# Minibinder variants against a Bacillota minor capsid protein

The target was a minor capsid protein from Bacillota.

Target sequence: MIKPIPKRLLPHNCTYKEYLGNTGEGDEWGADTPLKFVKVEEKTQLKVTSNGREIVGNARLFYDLTNSSGLSDKPVQNSKIIFKDREYRVVDTDVLCGEEDNPHHYEVMLK

Starting binder: GKPETYTFVHVKRNGKNYLYLVDEEPKKGDIVTLTVKGKERKFKVDKVSKYDENSPTFEAFVRLSLLQ

This is the structural model for those sequences.
Amino acid sequence: MIKPIPKRLLPHNCTYKEYLGNTGEGDEWGADTPLKFVKVEEKTQLKVTSNGREIVGNARLFYDLTNSSGLSDKPVQNSKIIFKDREYRVVDTDVLCGEEDNPHHYEVMLK
Amino acid sequence: GKPETYTFVHVKRNGKNYLYLVDEEPKKGDIVTLTVKGKERKFKVDKVSKYDENSPTFEAFVRLSLLQ
């Protein structure tokens, strides 16, 4: 039986701001929603541009449906995740099952 | 040292996405044989993900599942 991700592997907190769409005056995001007991796996890349070298980052956020808290549903694309003073945008969310019919956890791709 | 990495496939079953550890390096669209509830079944690979041995996914799906 596949168990929940233990809290010892979910040491991080972050802030989620749900994307609410574009109103013609620009994109809008919702209120700060604290996420607790998540894991943010950061990957820093060096990208060469016409303006020189830039550091860009991608990340993957693990949210366990049993042990993490803060989300009422899967993250909406283009939402914001604020972690360690860095701001990420949600690219996509994998809703993953183990051997059971109910979802086990989310893996959220961030840019 | 760099942690050991493991390959998982995402497959669709009954409209839901499931993760399975594999000991090969398939690509999206390949057909893999997986053991589901004691029976071997073929699935089309929807996505390939990699996790290191310290990842939450590896811990839950491999390490903790062996402590039954």
């Amino acid at each position: 039986m596949i168990k929940p991700i233990p809290k010892r592997l979910l040491p991080h907190n972050c802030t989620y701001k749900e994307y609410l769409g574009n109103t013609g005056e620009g994109d809008e995001w919702g209120a700060d929603t604290p996420l607790k007991f998540v894991k943010v796996e950061e990957k820093t890349q060096l990208k060469v541009t016409s303006n020189g070298r830039e550091i860009v980052g991608n990340a993957r956020l693990f949210y366990d449906l049993t042990n993490s808290s803060g989300l009422s549903d899967k993250p909406v694309q283009n939402s914001k995740i604020i972690f360690k003073d860095r701001e990420y945008r949600v690219v996509d969310t994998d809703v993953l099952c183990g051997e059971e019919d109910n979802p086990h956890h989310y893996e959220v791709m961030l840019k | 040292g760099k942690p050991e990495t493991y390959t998982f496939v995402h497959v669709k079953r009954n409209g839901k996405n499931y993760l399975y550890l594999v000991d090969e390096e398939p690509k999206k669209g390949d057909i893999v044989t997986l053991t589901v509830k004691g029976k071997e079944r073929k699935f089309k690979v929807d996505k390939v993900s990699k996790y290191d041995e310290n990842s939450p996914t590896f811990e839950a799906f491999v390490r903790l599942s062996l402590l039954q």

All structures and binding effects were predicted by computation, not measured experimentally.

## 1. K16Y+N17I

K16Y+N17I caused a large predicted loss of binding. In the starting template, binder Lys16 had touched target Cys97 and Asp101, hydrogen-bonding to the latter's backbone, while binder Asn17 paired backbone to backbone with Cys97. The variant could not be placed reliably, leaving the cause unresolved.

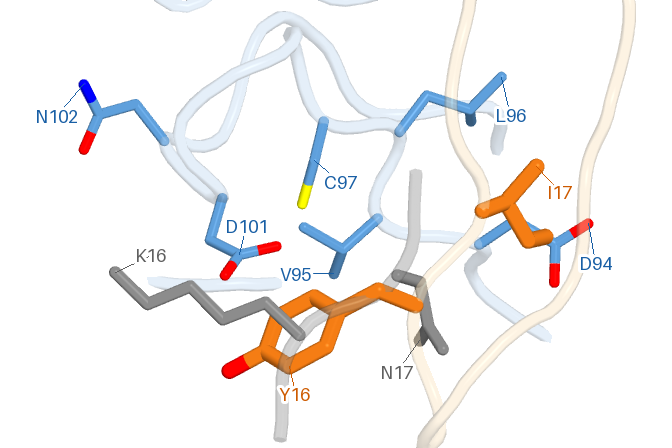
K16Y+N17I near target Cys97 and Asp101, with old side chains gray, new ones orange and target residues blue. Each close-up shows one of several predicted models, with close polar atoms joined by dashes; the text counts only contacts that most of the models share.

## 2. H10M+S49K

Predicted affinity was higher with H10M+S49K, which became the template. Met10, in the binder's first strand, packed against target Asp94 and Leu96 as histidine had. In the fourth strand, Ser49 had lacked a stable contact, whereas Lys49 formed salt bridges with target Asp94 and Glu107. Binder Lys47 also gained a bridge to target Asp92. Charge complementarity with this acidic patch probably helped, although neither mutation was tested alone.

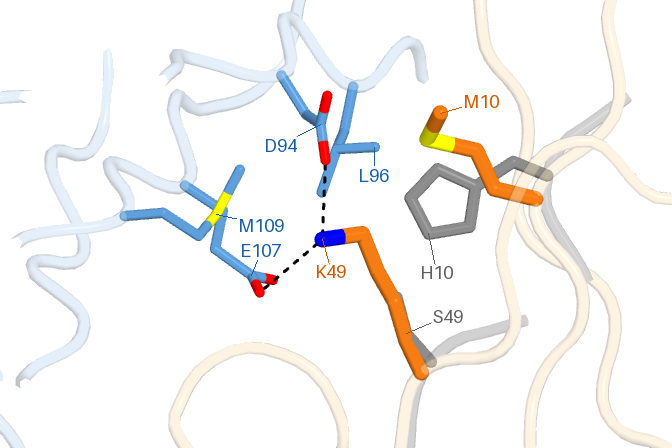
H10M+S49K beside target Asp94, Leu96 and Glu107.

## 3. N17R+K49R+F61D

Computed binding went down sharply for N17R+K49R+F61D, and the binder shifted. Arg17 gained a salt bridge to target Asp94, but Arg49, though still positive, kept neither of lysine's bridges. In the binder's helix, Asp61 lost phenylalanine's packing against target Ile2, His104 and His105. These losses apparently outweighed the new bridge.

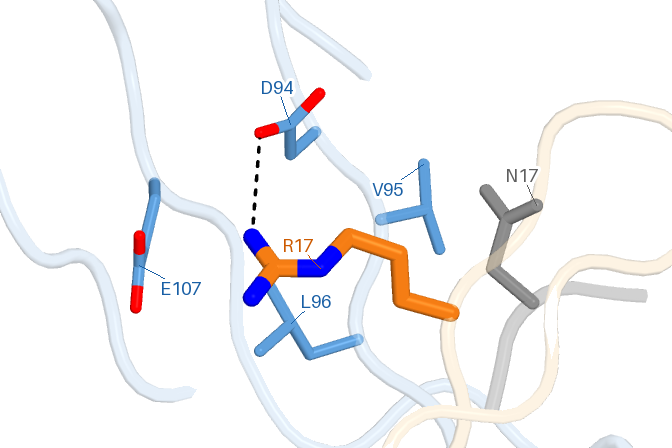
N17R near target Asp94, Val95 and Leu96.

## 4. F58Y+F61Y

F58Y+F61Y was expected to be a much weaker binder. Each mutation added a hydroxyl to a helix ring: Phe58 had made no lasting target contact, while Phe61 had rested on target Ile2, His104 and His105. No dependable binding arrangement emerged, and the contacts did not explain the result.

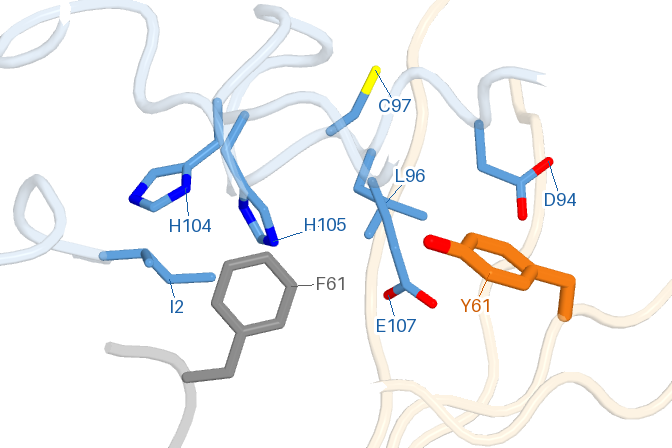
F61Y overlaid on the template's pose, near target Ile2, His104 and His105.

## 5. K49S+F61Y

Combining K49S with F61Y gave a large predicted loss. Serine was too short and lacked the charge to reproduce Lys49's bridges to target Asp94 and Glu107. With the complex poorly defined, that effect could not be separated from the ring change at binder position 61.

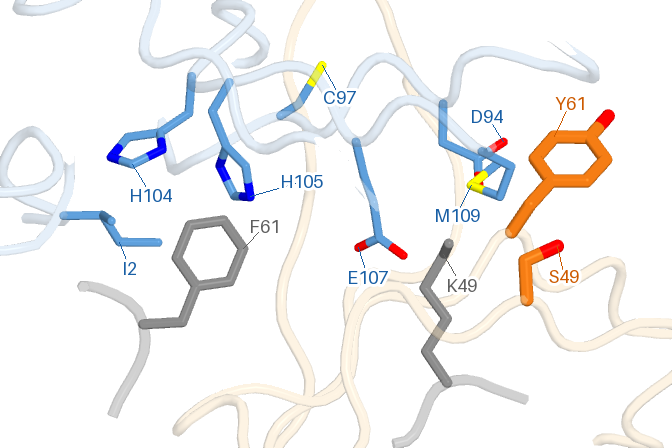
K49S+F61Y overlaid on the template's pose, near target Ile2, Asp94, His105 and Glu107.

## 6. N17S+K49S+L64N

For N17S+K49S+L64N, predicted affinity was far lower. Binder Asn17 had hydrogen-bonded to the backbone of target Val95 and Cys97, and binder Leu64 had packed on target Pro6. The variant's position was uncertain, but removing both the Lys49 charge and a hydrophobic helix contact plausibly contributed.

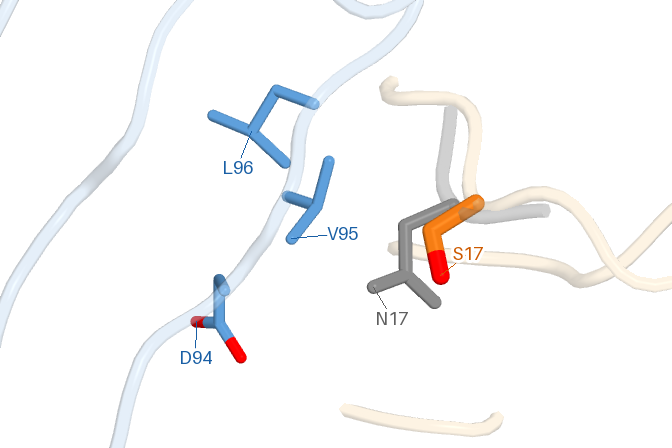
N17S beside target Asp94, Val95 and Leu96.

## 7. E24K+T57I+F61Y

E24K+T57I+F61Y produced a predicted gain and was carried forward as the template. Binder loop position 24 had no persistent target contact before or after. In the helix, Ile57 gave up threonine's hydrogen bond to target His105 but packed against both His105 and Phe62. Tyr61 retained target Ile2 and His105, though not His104. Binder Ala60 also gained a backbone hydrogen bond to target Lys3.

A larger nonpolar side chain at 57 may have suited the neighbouring target rings. No mutation was isolated, but tyrosine at 61, present in variants 4 and 5, was evidently acceptable in this setting.

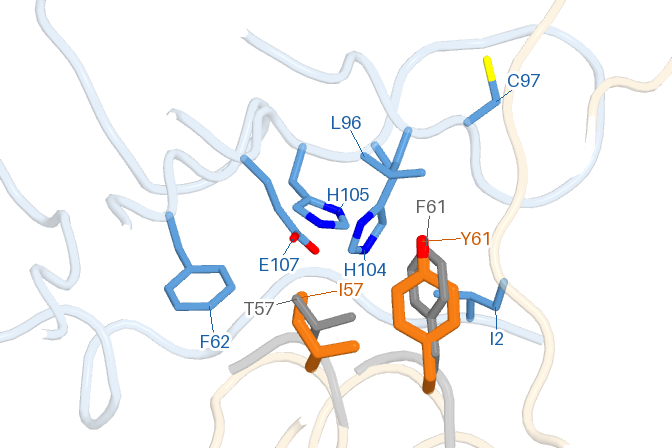
T57I+F61Y near target Ile2, Phe62 and His105.

## 8. F58Y+A60M

With F58Y+A60M, computed binding fell steeply. Binder Phe58 had no regular partner on the target, whereas Ala60 had sat against target Ile5 and bonded to the Lys3 backbone. Methionine may have crowded this close approach, although no reliable complex was obtained to show it.

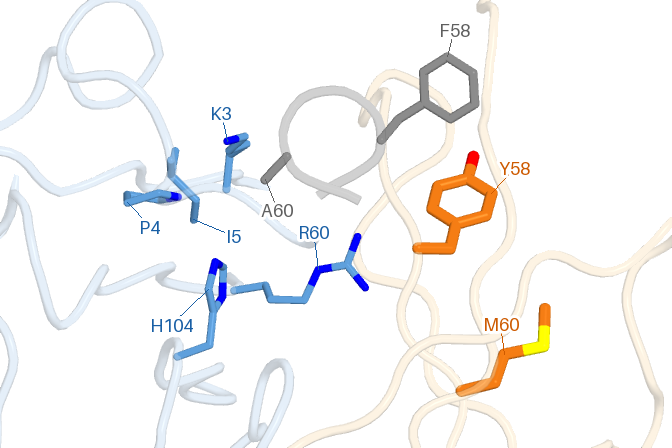
F58Y+A60M overlaid on the template's pose, near target Lys3, Pro4 and Ile5.

## 9. E59K+Y61I+L64I

E59K+Y61I+L64I was expected to be a weaker binder. Reversing the charge at helix position 59 removed a salt bridge to target Arg8 and packing on Pro6 and Leu9. Ile61 only grazed target His105, and Ile64 contacted target Ile2 and His104 instead of Lys3 and Pro6. The binder shifted, and new hydrogen bonds to target Asp101 and Glu41 apparently did not compensate.

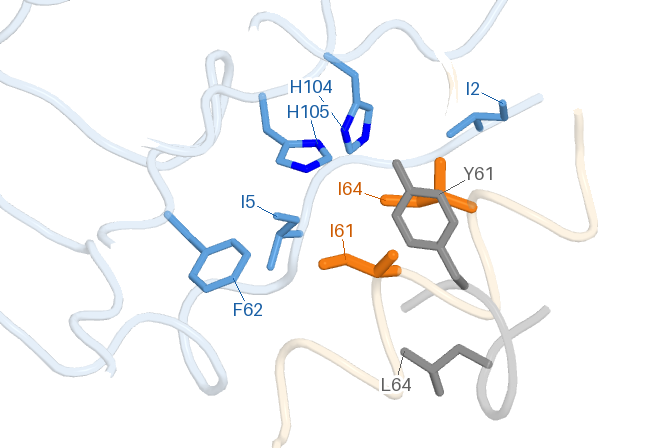
Y61I+L64I near target Ile2, His104 and His105, with the template laid onto the variant's pose.

## 10. E4K+F58Y

Predicted affinity was essentially unchanged by E4K+F58Y, so the template was kept. Neither binder position engaged the target consistently before or after, although binder Tyr61 gained a hydrogen bond to the target Cys97 backbone. Tolerance of Tyr58 here pointed toward A60M as the likelier problem in variant 8.

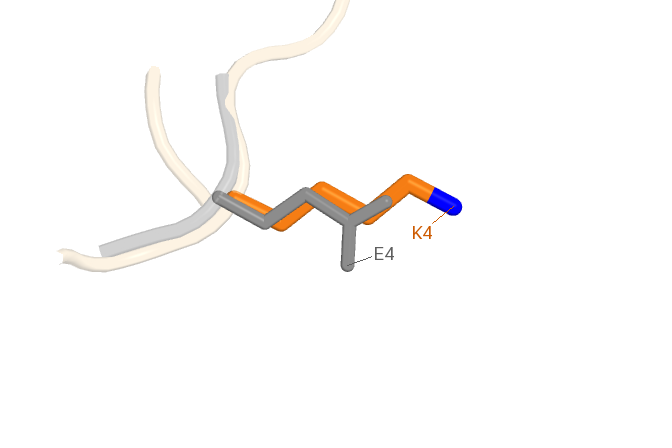
E4K, with no target residue close enough to be drawn.

## 11. Y51F+Y61F+L64A

A large predicted loss followed Y51F+Y61F+L64A. Binder Phe51 still packed on target Arg60, Phe62 and Glu107 but lacked the hydroxyl that had bonded to Glu107. Phe61 kept target Ile2 and His105 and added His104. Ala64 touched target Met1 and Ile2 rather than Lys3 and Pro6, while binder Ala60 lost its contacts. The missing hydroxyl and altered helix packing were both plausible causes.

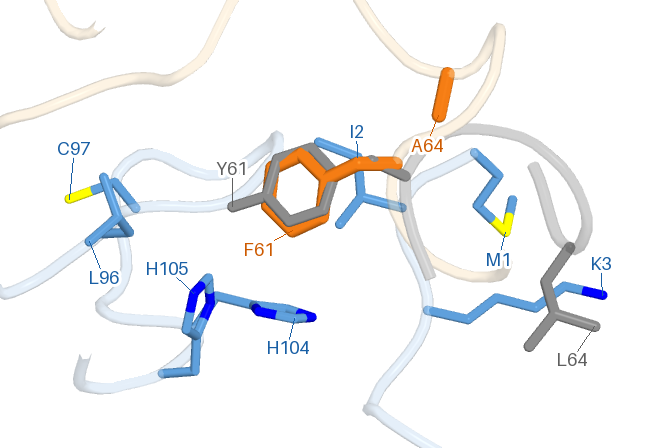
Y61F+L64A near target Met1, Ile2, Lys3 and His105.

## 12. N54Q+A60M

Computed binding went down substantially with N54Q+A60M. Binder loop position 54 remained peripheral, brushing target Lys39 instead of Leu9. Met60 packed along target Lys3 to Pro6 but lost the backbone hydrogen bond to Lys3, and binder Glu59 and Leu64 each lost some packing. Together with variant 8, this suggested that bulk at 60 disturbed the helix's fit despite touching more of the target.

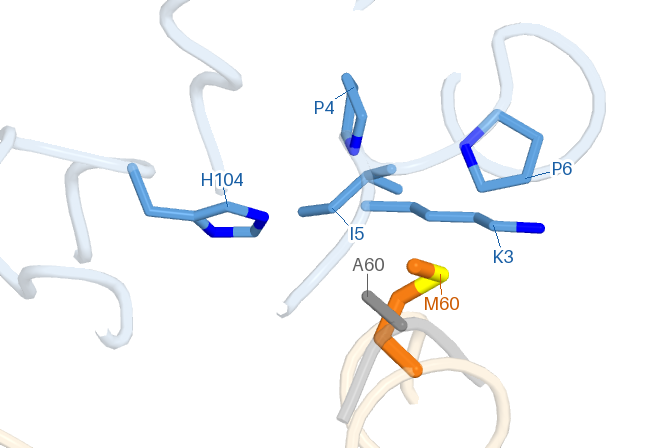
A60M against target Lys3, Pro4, Ile5 and Pro6.

## 13. K49N+E59W

K49N+E59W left predicted affinity much lower. The mutations removed the charges that had linked binder Lys49 to target Asp94 and Glu107, and binder Glu59 to target Arg8. Losing salt bridges from both sheet and helix may explain why the binder found no well-defined placement.

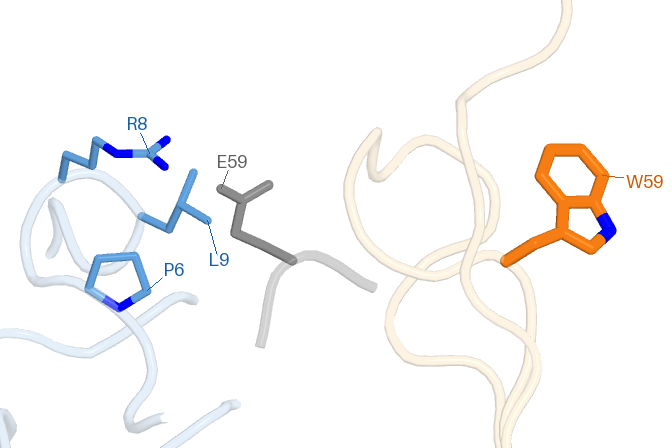
E59W overlaid on the template's pose, beside target Pro6, Arg8 and Leu9.

## 14. Y18W+K50P+Y51I

The Y18W+K50P+Y51I variant was expected to bind far more weakly. Binder Tyr18 and Tyr51 had combined ring packing with hydrogen bonds to target Asp101 and Glu107, respectively, and binder Lys50 had bonded through its backbone to target Arg60. Both hydroxyls were removed, and proline may have distorted the strand. The modelled complex was too uncertain to distinguish these effects.

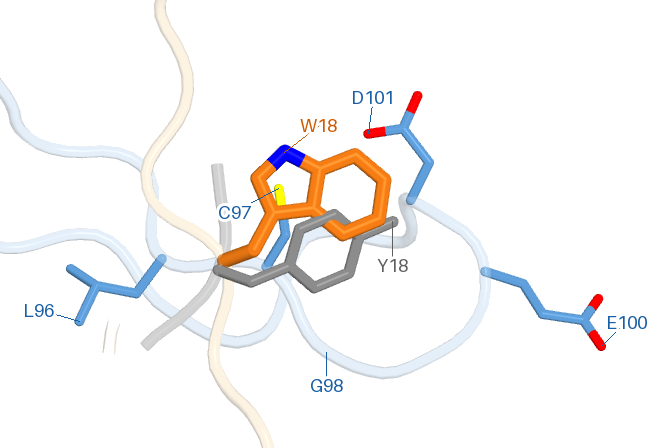
Y18W near target Cys97, Gly98 and Asp101.

## 15. S55I+Y61K+L64F

S55I+Y61K+L64F resulted in a large predicted loss. Binder loop residue Ile55 packed on target Glu41 and Phe62, where serine had made only glancing contact with Phe62. However, the binder moved, neither Lys61 nor Phe64 held on to the target, and binder Ile57 and Ala60 lost contacts. Better loop packing seemingly could not replace that of the helix.

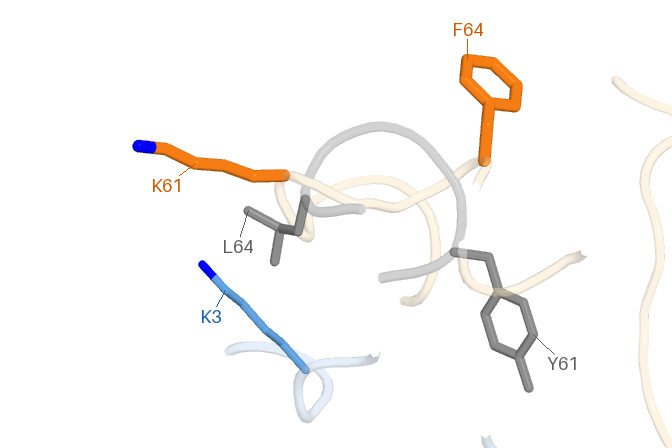
Y61K+L64F near target Lys3, with the template laid onto the variant's pose.

## 16. E4K+K44V

Computed binding went up with E4K+K44V, making it the new template. Neither binder position had a stable target contact before or after, and binder Ser65 lost a hydrogen bond to the target Met1 backbone, so the contacts did not explain the gain. Valine's preference for strands may have helped at 44, but that mutation was never tested alone.

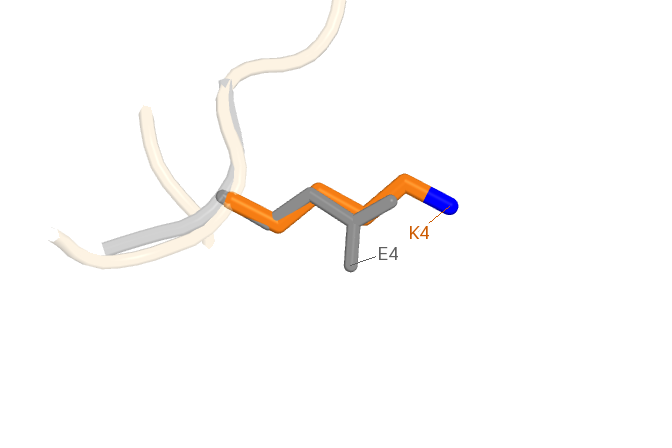
E4K, with no target residue within drawing range.

## 17. K49S+I57T+Y61F

Restoring three starting residues through K49S+I57T+Y61F lowered predicted affinity markedly. Ser49 lost the bridges to target Asp94 and Glu107, and binder Lys47 lost its bridge to target Asp92. Thr57 hydrogen-bonded to target His105 and Glu107 but no longer packed on Phe62, while Phe61 regained target His104. These polar bonds apparently did not make up for the lost charge pairing and packing.

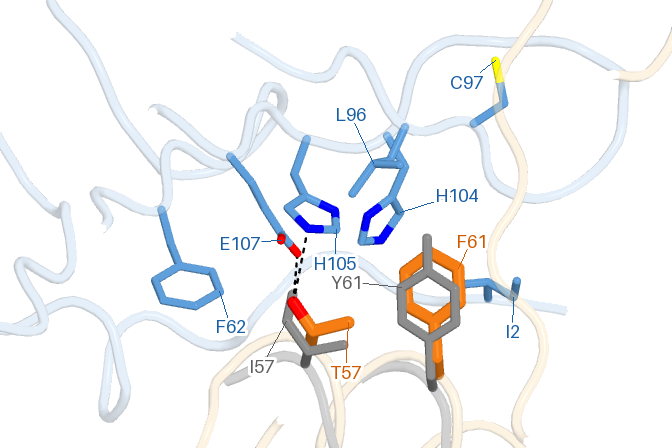
I57T+Y61F near target Phe62, His104, His105 and Glu107.

## 18. K49H+Y51K+I57S

K49H+Y51K+I57S was expected to be a considerably weaker binder. It replaced the binder side chains that had bridged target Asp94 and Glu107, covered Arg60 and Phe62, and packed on His105. No trustworthy arrangement was found, perhaps because mostly neutral histidine, flexible lysine and small serine could not fill those roles.

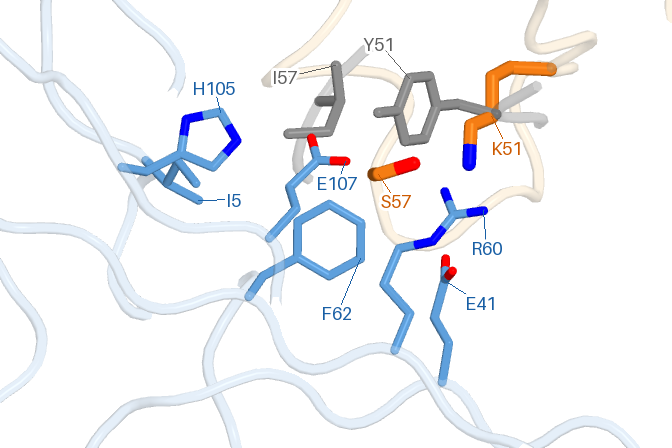
Y51K+I57S near target Arg60, Phe62, His105 and Glu107.

## Final design and target preferences

Variant 16 was the best overall, carrying E4K+H10M+E24K+K44V+S49K+T57I+F61Y. Its predicted affinity was far higher than that of the starting binder, and its interface was modelled with confidence.

Final binder: GKPKTYTFVMVKRNGKNYLYLVDKEPKKGDIVTLTVKGKERKFVVDKVKKYDENSPIFEAYVRLSLLQ

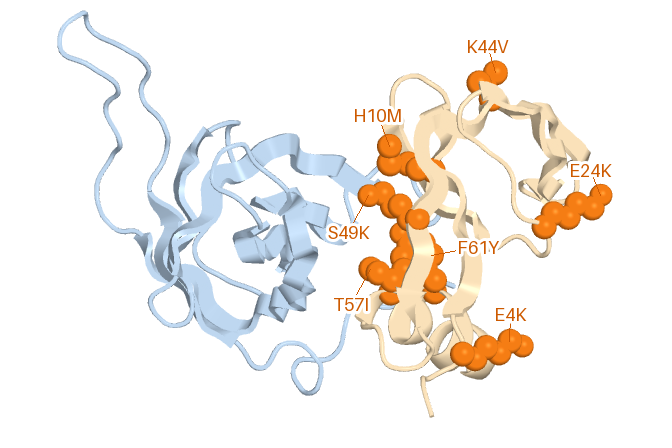
The final complex, with the target pale blue, the binder pale orange and mutated side chains as orange spheres.

On the binder's sheet, the predictions favored lysines at 47 and 49 facing target Asp92, Asp94 and Glu107, and Tyr51 packing on target Arg60 and Phe62 while bonding to Glu107. Binder Met10 and Leu19 covered target Leu96, and binder Lys16, Asn17 and Tyr18 held the stretch around target Cys97 and Asp101.

Along the helix, the predictions favored Pro56 and hydrophobic Ile57 against target Phe62, acidic Glu59 opposite target Arg8, small Ala60 against target Ile5, an aromatic ring at 61 against target Ile2 and His105, and Leu64 on target Lys3 and Pro6.

Predicted losses accompanied every replacement of binder Lys49, Tyr51, Glu59 or Leu64, methionine at 60, and nonaromatic residues at 61. These are the changes to avoid, with the caution that each was tested only alongside other mutations.